Scientist: How does a small helical binder grip a surface where greasy side chains lie among acidic ones and exposed backbone? It has to cover the nonpolar parts without stranding polar groups away from water. The target is phenylphosphate carboxylase subunit delta from a Phycisphaerae bacterium, or possibly one domain of it.

Target: MDHDTAARIRLLCLDVDGVMTDGRLQLDADGREAKSFHIHDGLGIKLWQATGRQVAVITGRSSKPVRDRCQELGITLLADGQEKKWPAWNNILAKAGVSAEASAMIGDDLPDLPLIQAAGVGIAVANAVPEVKDMADLVTTRAGGDGAIREAIQLILTQTGEWKSLVQSFTSDLAEVPQS

Starting binder: SDEEMARVEAFFEINYSNHQEQMAEARAKIGEASGEERERYRRRLEVLRAKFERFLAFVASVRAALRQ

Modelled complex:
Amino acid sequence: MDHDTAARIRLLCLDVDGVMTDGRLQLDADGREAKSFHIHDGLGIKLWQATGRQVAVITGRSSKPVRDRCQELGITLLADGQEKKWPAWNNILAKAGVSAEASAMIGDDLPDLPLIQAAGVGIAVANAVPEVKDMADLVTTRAGGDGAIREAIQLILTQTGEWKSLVQSFTSDLAEVPQS
Amino acid sequence: SDEEMARVEAFFEINYSNHQEQMAEARAKIGEASGEERERYRRRLEVLRAKFERFLAFVASVRAALRQ
Repeated sequence: MDHDTAARIRLLCLDVDGVMTDGRLQLDADGREAKSFHIHDGLGIKLWQATGRQVAVITGRSSKPVRDRCQELGITLLADGQEKKWPAWNNILAKAGVSAEASAMIGDDLPDLPLIQAAGVGIAVANAVPEVKDMADLVTTRAGGDGAIREAIQLILTQTGEWKSLVQSFTSDLAEVPQS
Repeated sequence: SDEEMARVEAFFEINYSNHQEQMAEARAKIGEASGEERERYRRRLEVLRAKFERFLAFVASVRAALRQ
């Protein structure tokens, strides 16, 4: 019996620039960064976490917008300011209690190659460089910053049979209200 | 919806083409190369075949889930 690859995935690892964003650097006159995140990706991440799965963010840059976005989404596995992604990623796997085989990596550029190669599922965004697309198991139709993360999450959770019930919870969900 | 199904099928088509192209390229390189270089492409082809089988299983699983 072939293994259910999607059911095995317990950790989704993300790059920021070019994956959570479109890859543009937005710097103002004071050198402050602004980043544009897609709200569909945000809800996708929340739904992923609602299944008991984890998300990690690994980035070579360190910035307040990234830390604030991770906090907003409940992502505690953040490795920012990393010159070398490979050691940071292995530390993340250990913290998450997850093997590389049970992880997926979404990337766009050459620094992501070792992670995409070693993850159980390597995913390239539509705007990824050719080398990353060639290494990845899957290539999204949506670009980074334009719903690529949502696309990947939806496809995986559809394969596991979880997506439909998550969507249905929005139309039939009566809030459970512990009165305080 | 019809639009969601179309996006899913576009995803499958792009990835199916990518996998087929990568395997065809590896096979061509095996035919051209010799010695250690040929063996490197043979190992690459084994990896690509395993990825393709996993992709096909994923596609089948997603299609089955969408019909429920």

Colleague: The binder offers two helices. Its F11, F55 and F58 cover the target's L138 and L155, while its N15, H19 and K51 hydrogen-bond to target backbone. All the structures and binding outcomes here are computer predictions, not measurements.

Scientist: I'm worried the binder substitution N15Q might wreck binding. Should I be?

Colleague: Yes, binding is predicted to worsen sharply. N15, in the first helix, rests on the target's L138 and hydrogen-bonds to the backbone of V139. With glutamine, no reliable complex emerges. The amide is the same, but an extra methylene may push it past its partner.

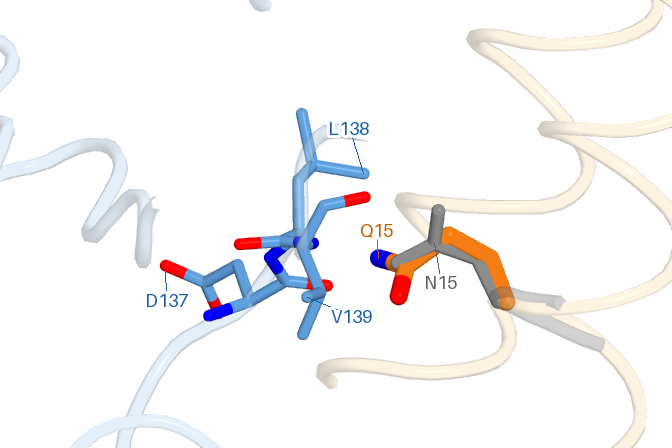
N15Q laid onto the earlier pose near target D137, L138 and V139, with the old side chain gray, the new one orange and the target blue. Here and below, any dashes link polar atoms that lie close in one sampled model; the text goes by what most predictions agree on, which may be fewer bonds.

Scientist: Give me a call on N18M, R44H and F58D together: keep, cut or indifferent?

Colleague: Cut; predicted binding falls steeply, and the placement becomes uncertain. N18 and R44 only graze the target's V139 and D134, whereas F58, in the second helix, lies against its L155 and Q159. Putting a charge there is the likeliest trouble, though this variant cannot separate the three substitutions.

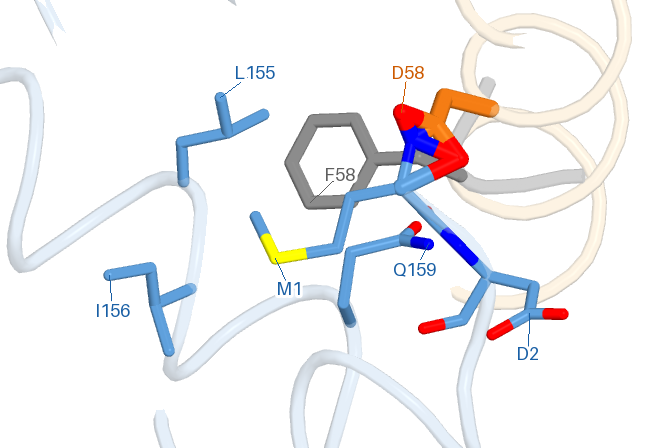
F58D with target M1, D2, L155, I156 and Q159.

Scientist: Does Q22L tend to improve or spoil binding?

Colleague: It improves predicted binding greatly, and this variant becomes the best design so far. Both glutamine and leucine at this first-helix position lean on the target's D134, so no new partner explains the gain. Leucine may cover the aspartate's carbon stem without burying an amide, or it may steady the helix.

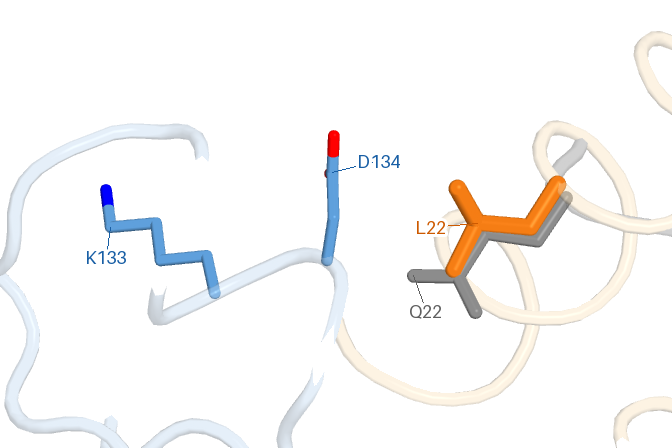
Q22L with target K133 and D134.

Scientist: With L22 in place, should I worry about E4Q?

Colleague: Yes, predicted binding is much worse, with no dependable docking. E4, near the start of the first helix, has no lasting contact with the target, so the contacts don't explain this. Negative charge can stabilize a helix's amino end, but that is only a possible reason.

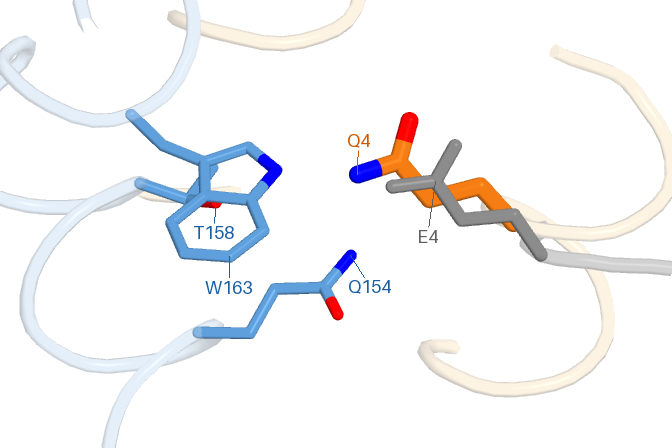
E4Q laid onto the earlier pose, with target Q154, T158 and W163.

Scientist: R54N: keep, cut or indifferent?

Colleague: Indifferent; predicted binding is about level, so R54 stays. In the best design so far, this second-helix arginine touches the target's M1 and forms a salt bridge with D137. Asparagine merely brushes M1 and D2. The bridge seems dispensable, perhaps because water competes well for both charges.

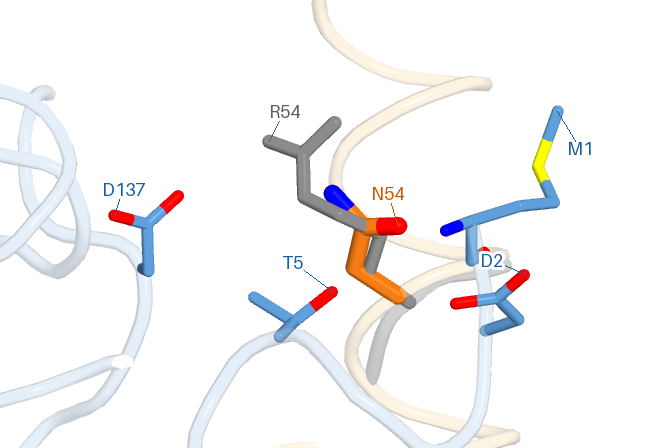
R54N with target M1, D2, T5 and D137.

Scientist: Does F58D on its own help or harm?

Colleague: It does severe harm in the prediction, leaving no credible bound arrangement. The ring that covers the target's L155 and Q159 gives way to a short carboxylate, which covers little and is costly to take out of water. That could also account for the earlier variant containing it.

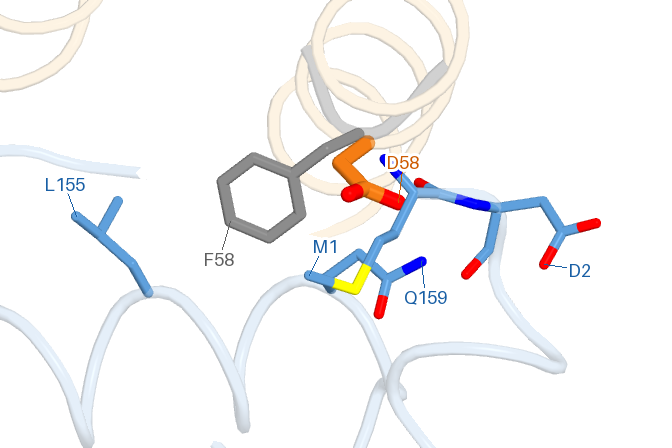
F58D laid onto the earlier pose, with target M1, D2, L155 and Q159.

Scientist: Could E4D, R7E and K51A together wreck binding?

Colleague: Yes, they are predicted to weaken it badly, and the binder finds no convincing position. R7 sits near the target's R142, so reversing its charge might relieve repulsion. But alanine cannot replace the hydrogen bond from K51, in the second helix, to the target's M135 backbone. Position 4 also changes, so the blame is unassigned.

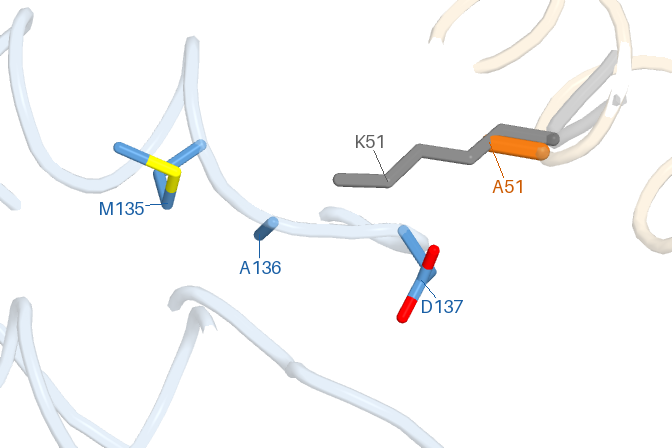
K51A laid onto the earlier pose, with target M135, A136 and D137.

Scientist: What's your call on E4A, K51R and F58Y?

Colleague: Cut; expected binding drops heavily, with no trustworthy complex. Arginine keeps K51's charge but presents a broader group to the target's M135 backbone. Tyrosine adds a hydroxyl to the ring beside the target's L155, and alanine removes E4's charge. Any of these could contribute.

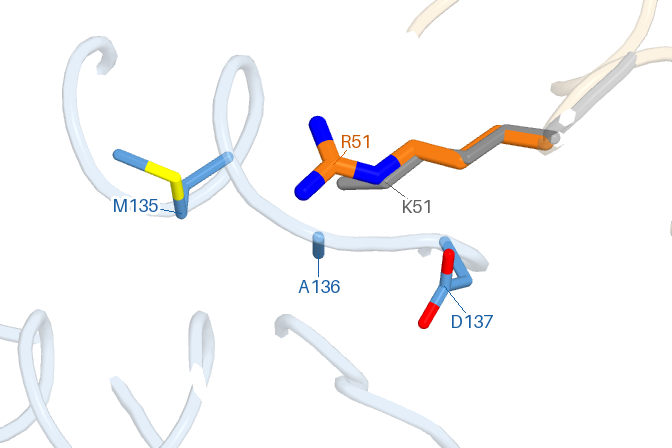
K51R laid onto the earlier pose, with target M135, A136 and D137.

Scientist: Would E4D, N15L and A57G improve binding or spoil it?

Colleague: They spoil it badly in the prediction, and the docking is unresolved. Leucine's side chain cannot make N15's hydrogen bond to the target's V139 backbone. Neither E4 nor A57 holds a steady contact, though glycine could loosen the second helix. The result fits a need for asparagine at 15 without proving it.

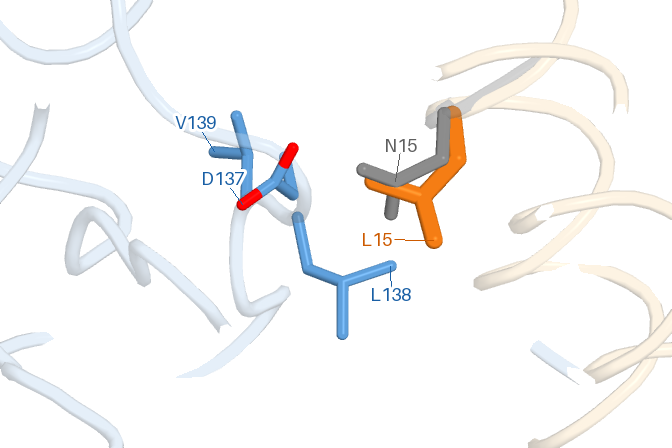
N15L laid onto the earlier pose, with target D137, L138 and V139.

Scientist: Should I be worried about F11L, L22F and F58S?

Colleague: Yes, modelled binding is far weaker, and no clear binding mode survives. F11, in the first helix, spans the target's L138, T140, T141 and L155. Shrinking both it and F58 probably strips away much of the nonpolar cover, while L22F puts more bulk beside the target's D134. Their separate effects are unknown.

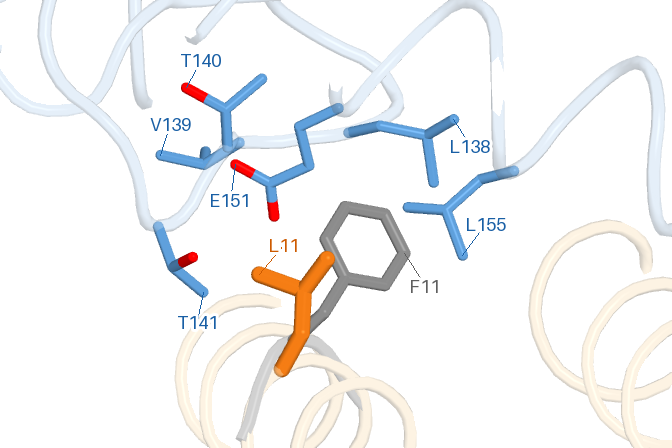
F11L laid onto the earlier pose, with target L138, V139, T140, T141, E151 and L155.

Scientist: Keep, cut or indifferent on F55M?

Colleague: Keep; predicted binding improves, making this the best design so far. Methionine at this second-helix position rests on the target's L138, as phenylalanine does, while the binder's V8 loosens its contact with L155. The contacts offer no clear cause, but a flexible nonpolar chain may fit around L138 better than a rigid ring.

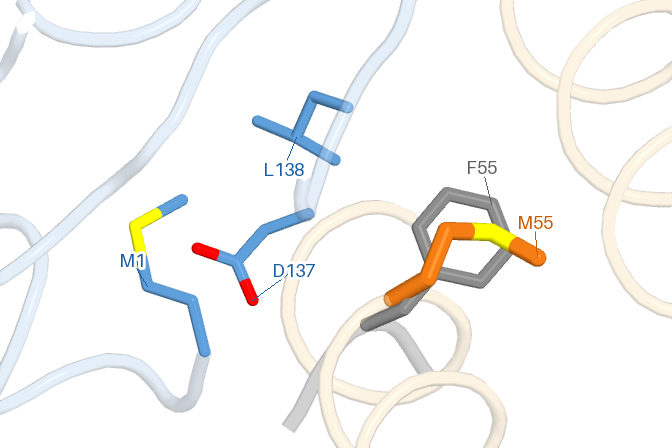
F55M with target M1, D137 and L138.

Scientist: On top of L22 and M55, do I14V, H19F and E21R help or harm?

Colleague: They help predicted binding, and all three carry forward in the best design so far. They sit along the first helix. E21 has no steady partner, but R21 forms a salt bridge with the target's D134. V14 keeps isoleucine's contact with V139 and gives up T141. H19 by now only skims D137, and F19 skims A136 and D137.

In the second helix, V62 gains contact with the target's T158, while R54 and F58 lose their contacts with M1. Trading an acid for a base near D134 is an appealing explanation, but no variant isolates it.

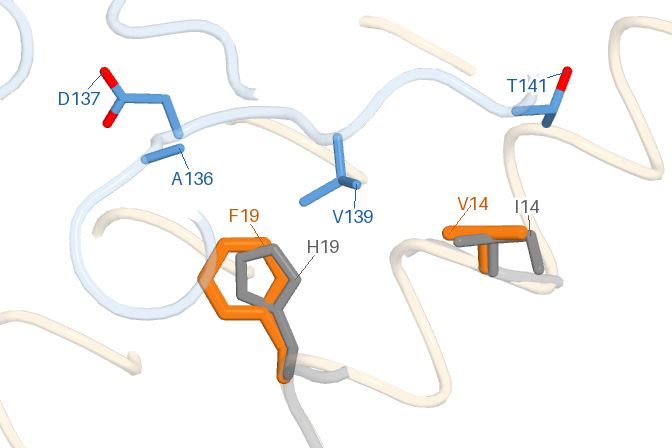
I14V and H19F with target A136, D137, V139 and T141.

Scientist: Might F11Y, L22T and M55Q wreck binding?

Colleague: Yes, the predicted loss is large, and the complex is no longer well defined. F11 lies on the target's L138, T140 and L155, L22 on D134, and M55 on L138. Each substitution adds polarity to a nonpolar side chain at the interface, so a combined cost of burying polar groups is plausible.

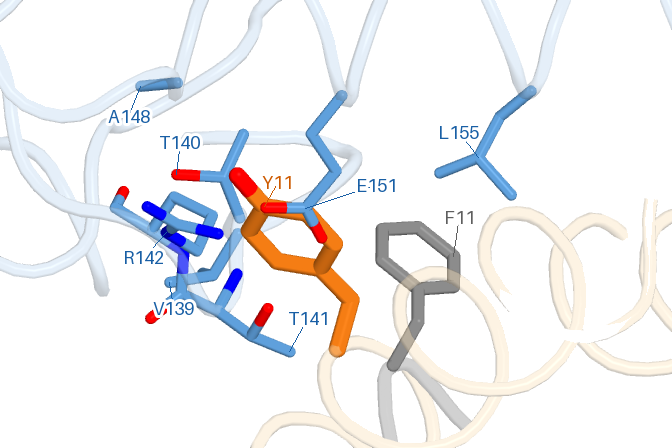
F11Y laid onto the earlier pose, with target V139, T140, T141, R142, A148, E151 and L155.

Scientist: Your call on V8G?

Colleague: Cut; predicted binding worsens, though less drastically. V8 just reaches the target's L155, and glycine holds no contact. Elsewhere, the binder's F11 loses T140, N15 stops resting on V139, and F58 loses A6. New contacts from V14 to T141, and from the backbone of R54 and F58 to M1, don't compensate. Glycine may loosen the first helix and shift how the binder sits.

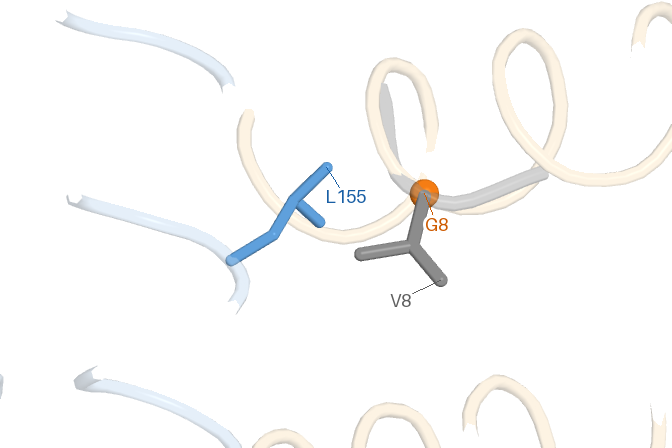
V8G with target L155.

Scientist: Does F58Y alone improve or spoil binding?

Colleague: It spoils predicted binding severely, so F58 stays. Phenylalanine now nestles among the target's A6, L138, L155, I156 and Q159. Tyrosine keeps L155 and Q159, touches M1 and hydrogen-bonds to the L155 backbone, but loses A6, L138 and I156. The binder's F11 and N15 also lose packing against T140 and V139. The hydroxyl seems to displace the ring from its nonpolar pocket, costing more than a hydrogen bond repays.

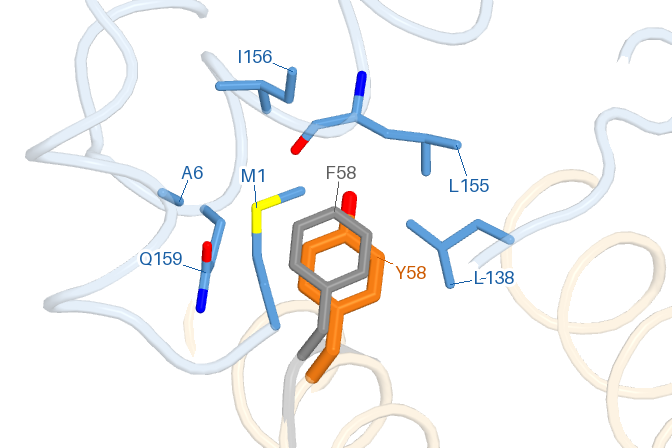
F58Y with target M1, A6, L138, L155, I156 and Q159.

Scientist: Which design comes out best overall?

Colleague: The one carrying I14V, H19F, E21R, Q22L and F55M. It is predicted to bind far better than the starting design, with a confidently modelled interface.

Final binder: SDEEMARVEAFFEVNYSNFQRLMAEARAKIGEASGEERERYRRRLEVLRAKFERMLAFVASVRAALRQ

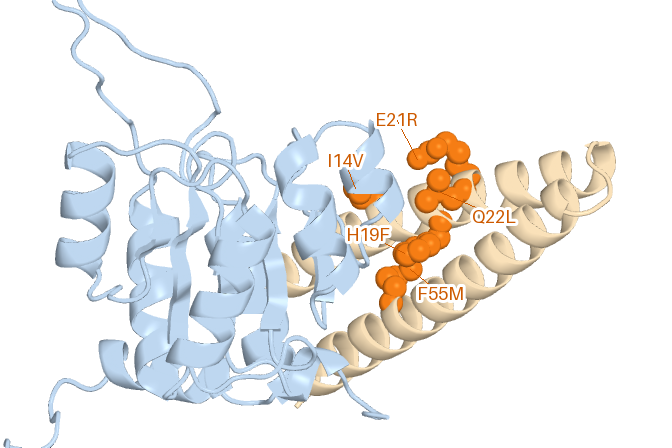
The whole final complex, with the target pale blue, the binder pale orange and the side chains that differ from the start as orange spheres.

Scientist: So what does this target want from a binder?

Colleague: The predictions favor nonpolar cover over the target's L138 and L155, supplied by the binder's F11, M55 and F58. The evidence is strongest for phenylalanine at 58; position 11 changes only alongside others. They also favor the short amide of N15 at the target's V139 backbone, and leucine at 22 against D134.

The binder's R21 pairs with D134 and K51 bonds to the M135 backbone, though neither is tested alone, and the salt bridge from R54 appears optional. Its S61, V62, A65 and L66 cover the target's T158 and Q159 but are never varied.

The predictions argue against a charge or hydroxyl at binder position 58, a longer amide at 15 and glycine at 8. They also favor keeping E4, even though it has no steady contact with the target.